Changing a nanobody against a Pseudomonas PAAR domain-containing protein

The target, a PAAR domain-containing protein from Pseudomonas: MEINTTLTERYTNEESAEFLSAQPPIAIYRLATQGSQTRNGGVIQQATTKMEITLSGGQIVRVAQVGDEVQYPDGSTAQIVTGSGQETGDMALVGSRLSNGDEIIDTPQGTVYFVHYEGIPMAEDFLPPVEG

The starting nanobody (numbered sequentially, as is the target): QVQLVESGGGLVQAGGSLRLSCAASGFFVSLHPMAWYRQAPGKEREWVAAIEPYTGSTKYADSVKGRFTISRDNAKNTVYLQMNSLKPEDTAVYYCYVRMIDPYWGQGTQVTVSA

Every structure and binding outcome here comes from computation, not experiment.

1. Problem: The starting nanobody is the template, meaning the best design so far. Its CDR1 Gly26 grazes target Thr111 and Val112, while CDR2 Thr55 has no lasting contact. For Gly26→Ala with Thr55→Ser, in which direction does binding change? Solution: Upward: predicted binding improves, and both changes enter the template. Neither residue gains a contact, but the pose shifts and binder Arg99 hydrogen-bonds to the backbone of target Gln23. Any benefit seems indirect.

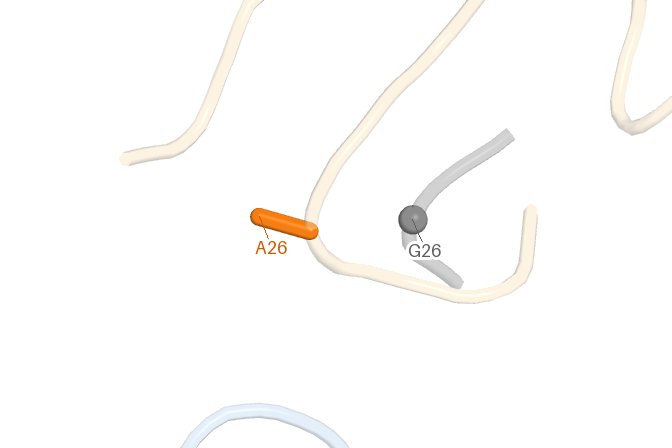
Gly26→Ala, with no target residue near enough to draw; close-ups show old side chains in gray, new ones in orange and target residues in blue. Only one of the repeated predictions is pictured each time, with dashes for its possible hydrogen bonds; the text counts only contacts that most of the models share.

2. Problem: Binder Tyr54 rests against target Thr88 and Phe114. Arg99, in CDR3, hydrogen-bonds to the backbone of target Ser21 and Gln23, and through its own backbone to Tyr117. Does binding get worse or better with Tyr54→Phe and Arg99→Lys? Solution: Far worse, by prediction. No reliable pose emerges, so the contacts cannot explain why these conservative changes fare so poorly together.

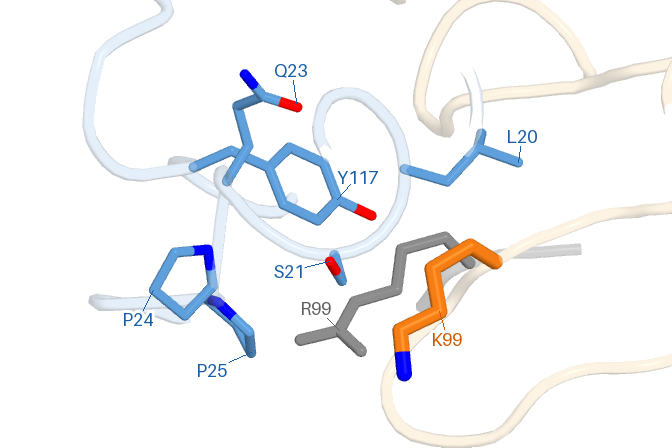
Arg99→Lys beside target Leu20, Ser21, Gln23 and Tyr117.

3. Problem: Binder Leu31, in CDR1, leans on target Phe114. Which way does affinity move with Leu31→Tyr? Solution: Downward, in the model. Tyrosine keeps Phe114 and adds Thr88, hydrogen-bonding to its backbone. However, the pose shifts and binder Phe28 loses target Leu31, so the new bond may come at the expense of nearby hydrophobic packing.

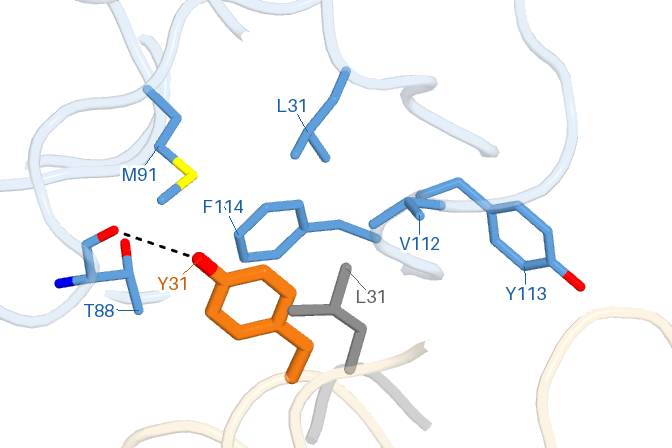
Leu31→Tyr beside target Leu31, Thr88 and Phe114.

4. Problem: Binder Leu31 still touches target Phe114, and CDR2 Glu52 has no steady partner. What direction does binding take with Leu31→Phe and Glu52→Ser? Solution: Downward: computed binding deteriorates. The pose is too uncertain to read contacts from, and neither change can be singled out.

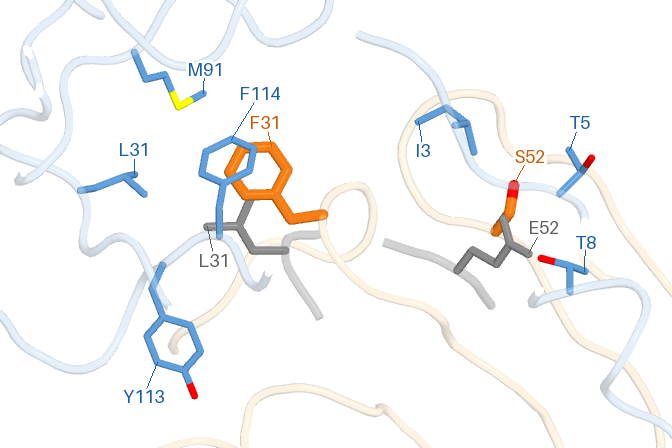
Leu31→Phe and Glu52→Ser, with target Leu31, Met91, Tyr113 and Phe114.

5. Problem: Binder Tyr54 meets target Thr88 and Phe114, and CDR3 Ile101 meets Ile28 and Tyr113. Is binding worse or better with Tyr54→Arg and Ile101→Phe? Solution: Worse, the model suggests. In a shifted pose, Arg54 lies along target Ile120 and Met122 and bonds to the Pro121 backbone. Phe101 adds target Pro25 and a backbone bond to Tyr113. These gains may not repay the loss of an aromatic partner for Phe114.

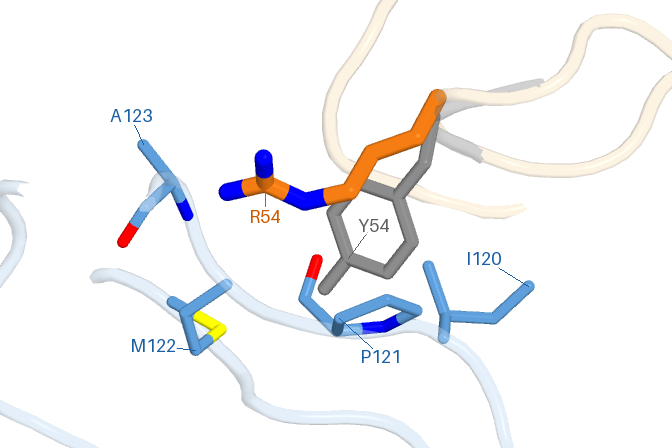
Tyr54→Arg near target Ile120, Pro121 and Met122, with the old binder laid onto the new pose.

6. Problem: CDR1 Phe28 nestles among target Leu31, Met51, Val63 and Val112. CDR3 Tyr97 covers target Leu20 and bonds to its backbone. Where does affinity go with Phe28→Trp and Tyr97→Glu? Solution: Downward, as predicted. Trp28 trades Val63 for Met91, while Glu97 loses steady contact. The shifted pose also brings binder Asp62 near the like charge of target Glu15 and breaks the bond from binder Arg99 to Gln23. Uncovering Leu20 plausibly contributes.

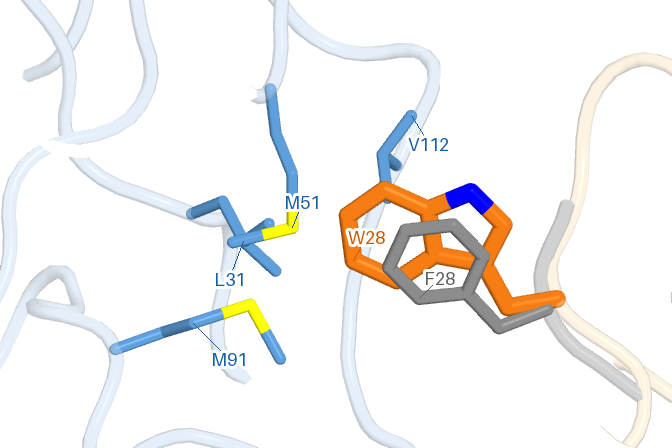
Phe28→Trp among target Leu31, Met51, Met91 and Val112, with the old binder laid onto the new pose.

7. Problem: CDR1 Ala35 touches target Leu20, and binder Ser55 has no lasting contact. Which direction does binding take with Ala35→Phe and Ser55→Glu? Solution: Downward: modelled binding deteriorates. Phe35 reaches target Ala17 as well as Leu20, Glu55 brushes target Glu87, and the pose moves. Crowding against the target's helix or repulsion between the glutamates could be responsible.

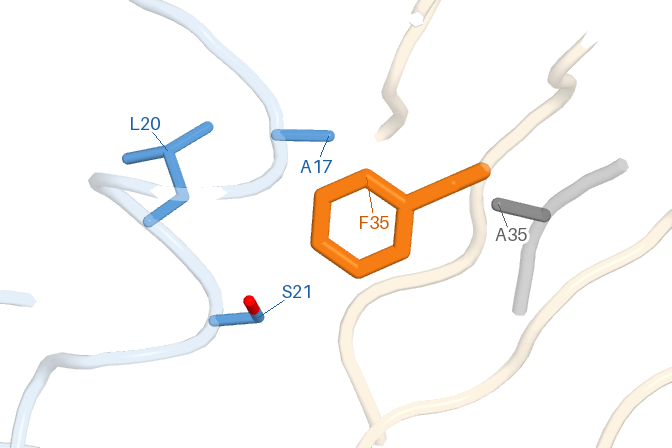
Ala35→Phe beside target Ala17, Leu20 and Ser21.

8. Problem: Binder Ser55 remains unpartnered, while Arg99 bonds to target Ser21, Gln23 and Tyr117. Does binding get worse or better with Ser55→Tyr and Arg99→Trp? Solution: Most likely worse, by computation. The pose shifts, with Tyr55 against target Glu87. Trp99 lies on target Pro25 and Tyr117 and keeps its backbone bond, but the bonds to Ser21 and Gln23 disappear. The added ring contacts apparently do not compensate.

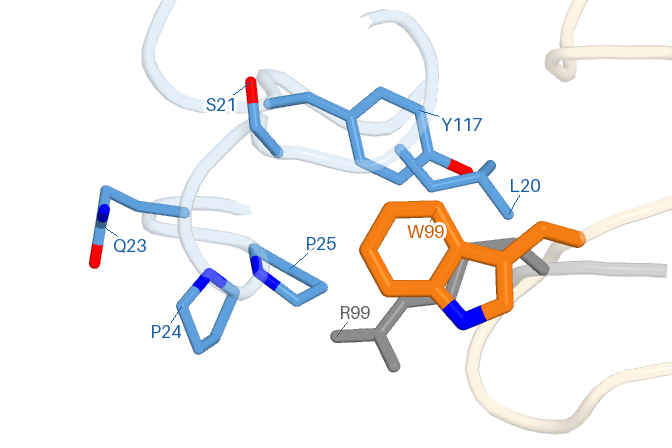
Arg99→Trp beside target Ser21, Gln23, Pro25 and Tyr117.

9. Problem: CDR1 Pro33 sits against target Tyr117. Which way does affinity move with Pro33→Ile? Solution: Sharply upward in the prediction, and Ile33 joins the template. It contacts target Phe19, Tyr117 and Ile120, and its backbone bonds to Tyr117. As the pose adjusts, binder Glu52 reaches Ile120 and Arg99 bonds to the target's Leu20 backbone. Isoleucine probably fills a hydrophobic patch better, and it has the backbone NH that proline lacks.

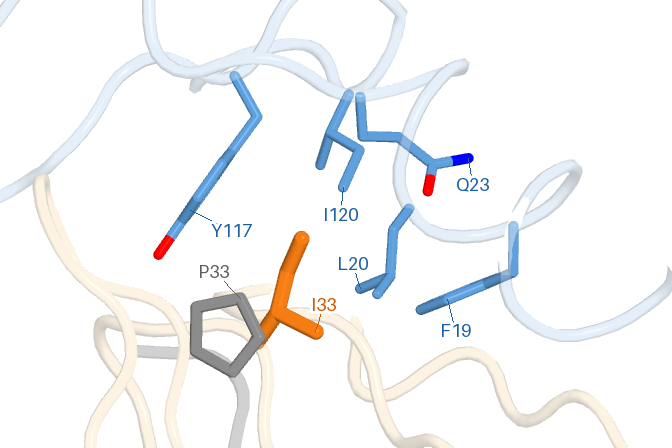
Pro33→Ile among target Phe19, Tyr117 and Ile120.

10. Problem: Binder Leu31 touches target Phe114. Tyr54 now contacts Phe114 and Met122 and bonds to the Val115 backbone. What is the direction of binding with Leu31→Val and Tyr54→Ser? Solution: Downward: expected binding deteriorates. Val31 touches target Thr88 and Phe114, but Ser54 holds nothing steadily. In the shifted pose, binder His32 loses its packing with Tyr113 and its bond to Tyr117. Serine seems too short to replace the ring.

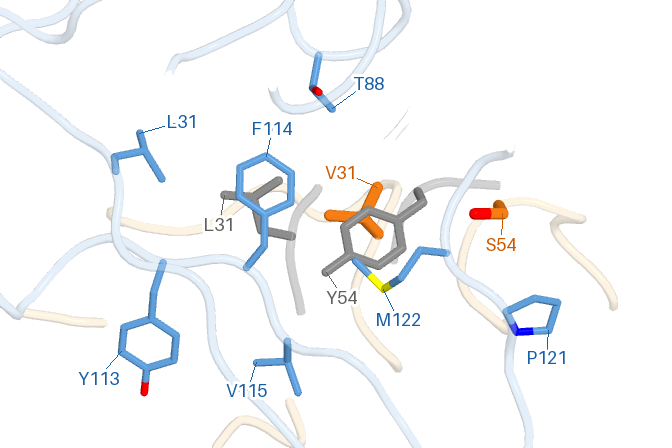
Leu31→Val and Tyr54→Ser, with target Thr88, Phe114, Val115 and Met122.

11. Problem: Binder Ile33 contacts target Phe19, Tyr117 and Ile120, with a backbone bond to Tyr117. Is binding worse or better with Ile33→Arg? Solution: Much worse, the model says. Arg33 keeps only Phe19. Binder His32 loses its bond to Tyr117, and binder Glu52 and Pro53 leave Ile120. A long, charged side chain probably suits this hydrophobic patch poorly and unsettles its neighbors.

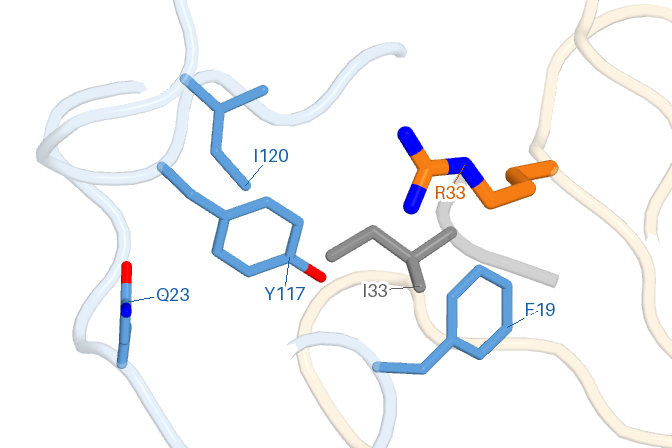
Ile33→Arg beside target Phe19, Tyr117 and Ile120.

12. Problem: Binder Leu31 rests on target Phe114, and CDR3 Met100 on target Tyr113. Where does affinity go with Leu31→Phe and Met100→Arg? Solution: Upward, by prediction, and the template takes both. Phe31 spans target Met91 and Phe114, although binder Phe28 loses Met51. Arg100 still lies against Tyr113 and now hydrogen-bonds to it and to the Thr111 backbone. Broader hydrophobic cover and added polar bonds could each help. Phe31 also appears in trial 4, so its companion change or the template evidently matters.

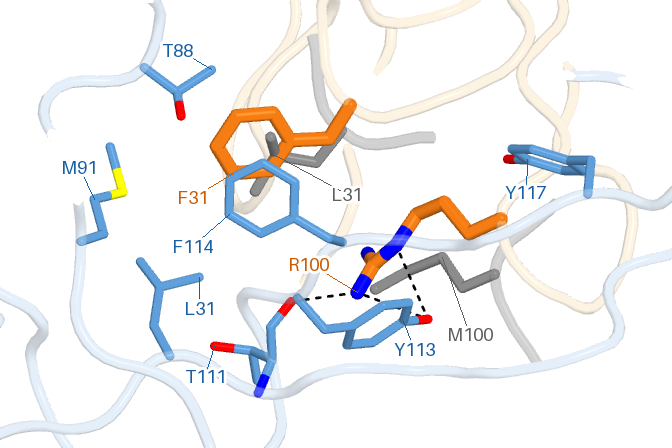
Leu31→Phe and Met100→Arg, with target Met91, Thr111, Tyr113 and Phe114.

13. Problem: Binder Phe31 contacts target Met91 and Phe114. Arg99 bonds to the target's Leu20 backbone and, through its own backbone, to Tyr117. In which direction does binding change with Phe31→Met and Arg99→Asn? Solution: Downward: predicted binding deteriorates. Met31 keeps both partners and adds target Leu31, while Asn99 retains only the Tyr117 bond. Losing the ring at 31 or the long cation at 99 may matter, but the contacts do not settle it.

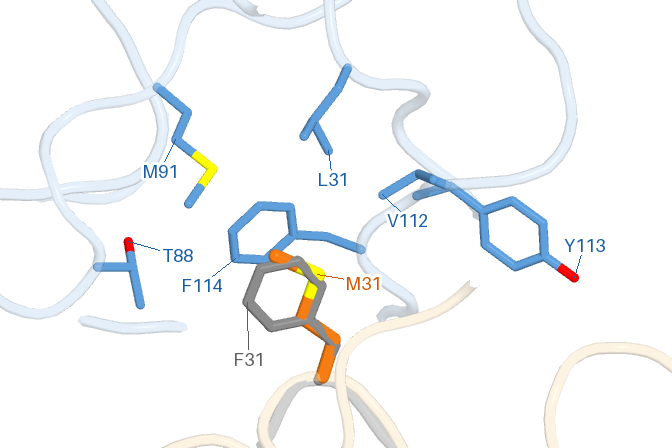
Phe31→Met beside target Leu31, Met91 and Phe114.

14. Problem: Binder Ala26 grazes target Thr111 and Val112. Does binding get worse or better with Ala26→Gly? Solution: Most likely neither; the prediction is about the same, and the template keeps alanine. Gly26 grazes only Thr111, with small gains and losses elsewhere. The methyl group seems to matter little at this edge of the interface.

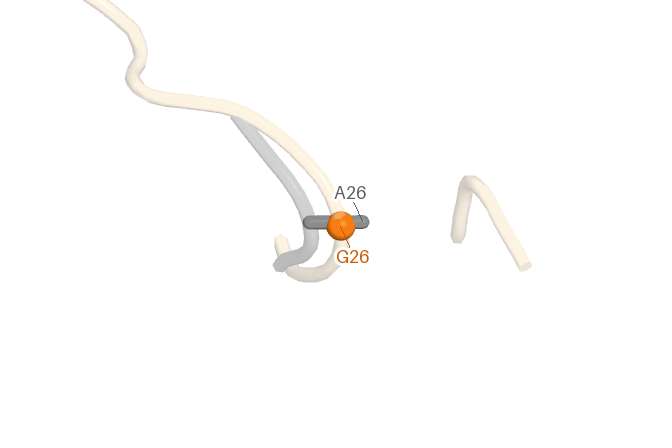
Ala26→Gly, with no target residue near enough to draw.

15. Problem: Binder Tyr54 contacts target Phe114 and Met122 and bonds to Val115. Arg100 lies along target Tyr113 and bonds to it and Thr111. Which way does affinity move with Tyr54→Val and Arg100→Ile? Solution: Steeply downward, as computed. Val54 touches target Thr88 and Phe114, and Ile100 touches Tyr113, but the hydrogen bonds at both positions vanish. Nonpolar contact alone appears insufficient at one or both sites.

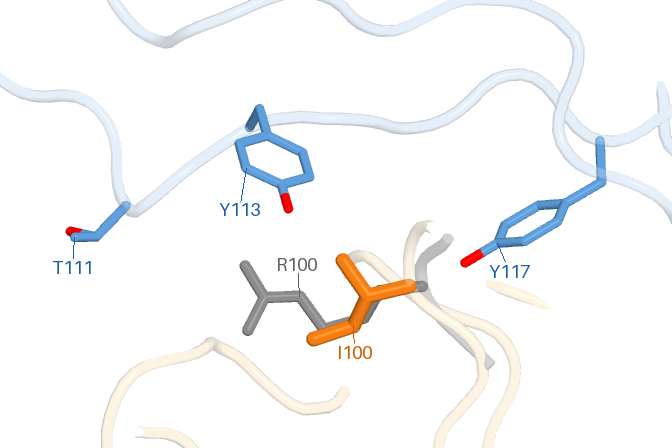
Arg100→Ile beside target Thr111, Tyr113 and Tyr117.

16. Problem: Binder Ile33 contacts target Phe19, Tyr117 and Ile120, with a backbone bond to Tyr117. Arg99 bonds to target Leu20 and Tyr117. What direction does binding take with Ile33→Trp and Arg99→Lys? Solution: Upward: modelled binding improves, and both changes are kept. Trp33 covers target Phe19, Leu20 and Tyr117, giving up Ile120 and the backbone bond. Lys99 keeps only its backbone bond to Tyr117. Framework Trp47 gains target Ala17 and Phe19. Broader aromatic packing on the helix may outweigh the lost bonds, though neither change is tested alone.

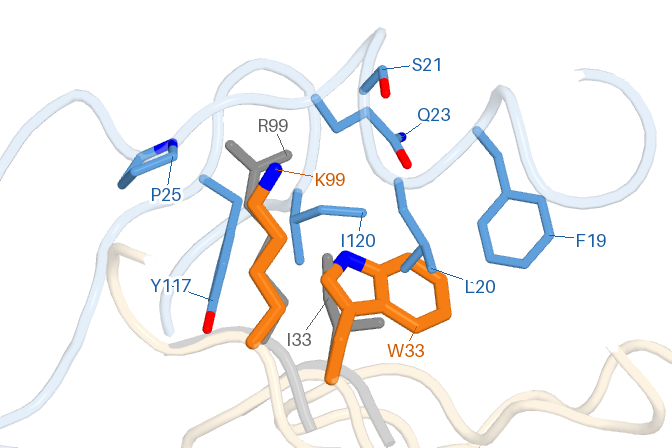
Ile33→Trp and Arg99→Lys, with target Phe19, Leu20, Gln23 and Tyr117.

The best design carries Gly26→Ala, Leu31→Phe, Pro33→Trp, Thr55→Ser, Arg99→Lys and Met100→Arg. It is predicted to bind far better than the start, with a confidently modelled interface.

Its sequence: QVQLVESGGGLVQAGGSLRLSCAASAFFVSFHWMAWYRQAPGKEREWVAAIEPYSGSTKYADSVKGRFTISRDNAKNTVYLQMNSLKPEDTAVYYCYVKRIDPYWGQGTQVTVSA

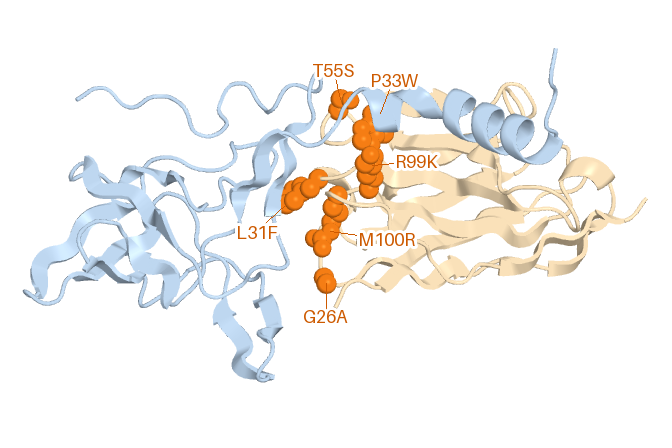
The final complex, with the target pale blue, the binder pale orange and side chains that differ from the start as orange spheres.

What does this target want? The predictions favor hydrophobic cover over its helical Phe19 and Leu20 and its strand residue Tyr117. Binder position 33 gives the clearest evidence: isoleucine or tryptophan suits it, with Trp47 and Tyr97 also resting on the helix. They also favor aromatic binder residues around target Phe114, with Phe31 bridging to Met91 and Tyr54 to Met122, while Phe28 covers target Met51 and Val112. Target Tyr113 seems to suit partners that both pack and hydrogen-bond, as binder His32 and Arg100 do. At binder position 99, the favored designs have arginine or lysine, whose backbone bonds to target Tyr117.

The predictions argue against arginine at binder position 33 and tyrosine at 31. Replacing Tyr54, putting glutamate at 55 or 97, and adding bulk at 35 also look unfavorable, though these changes are only tried in pairs.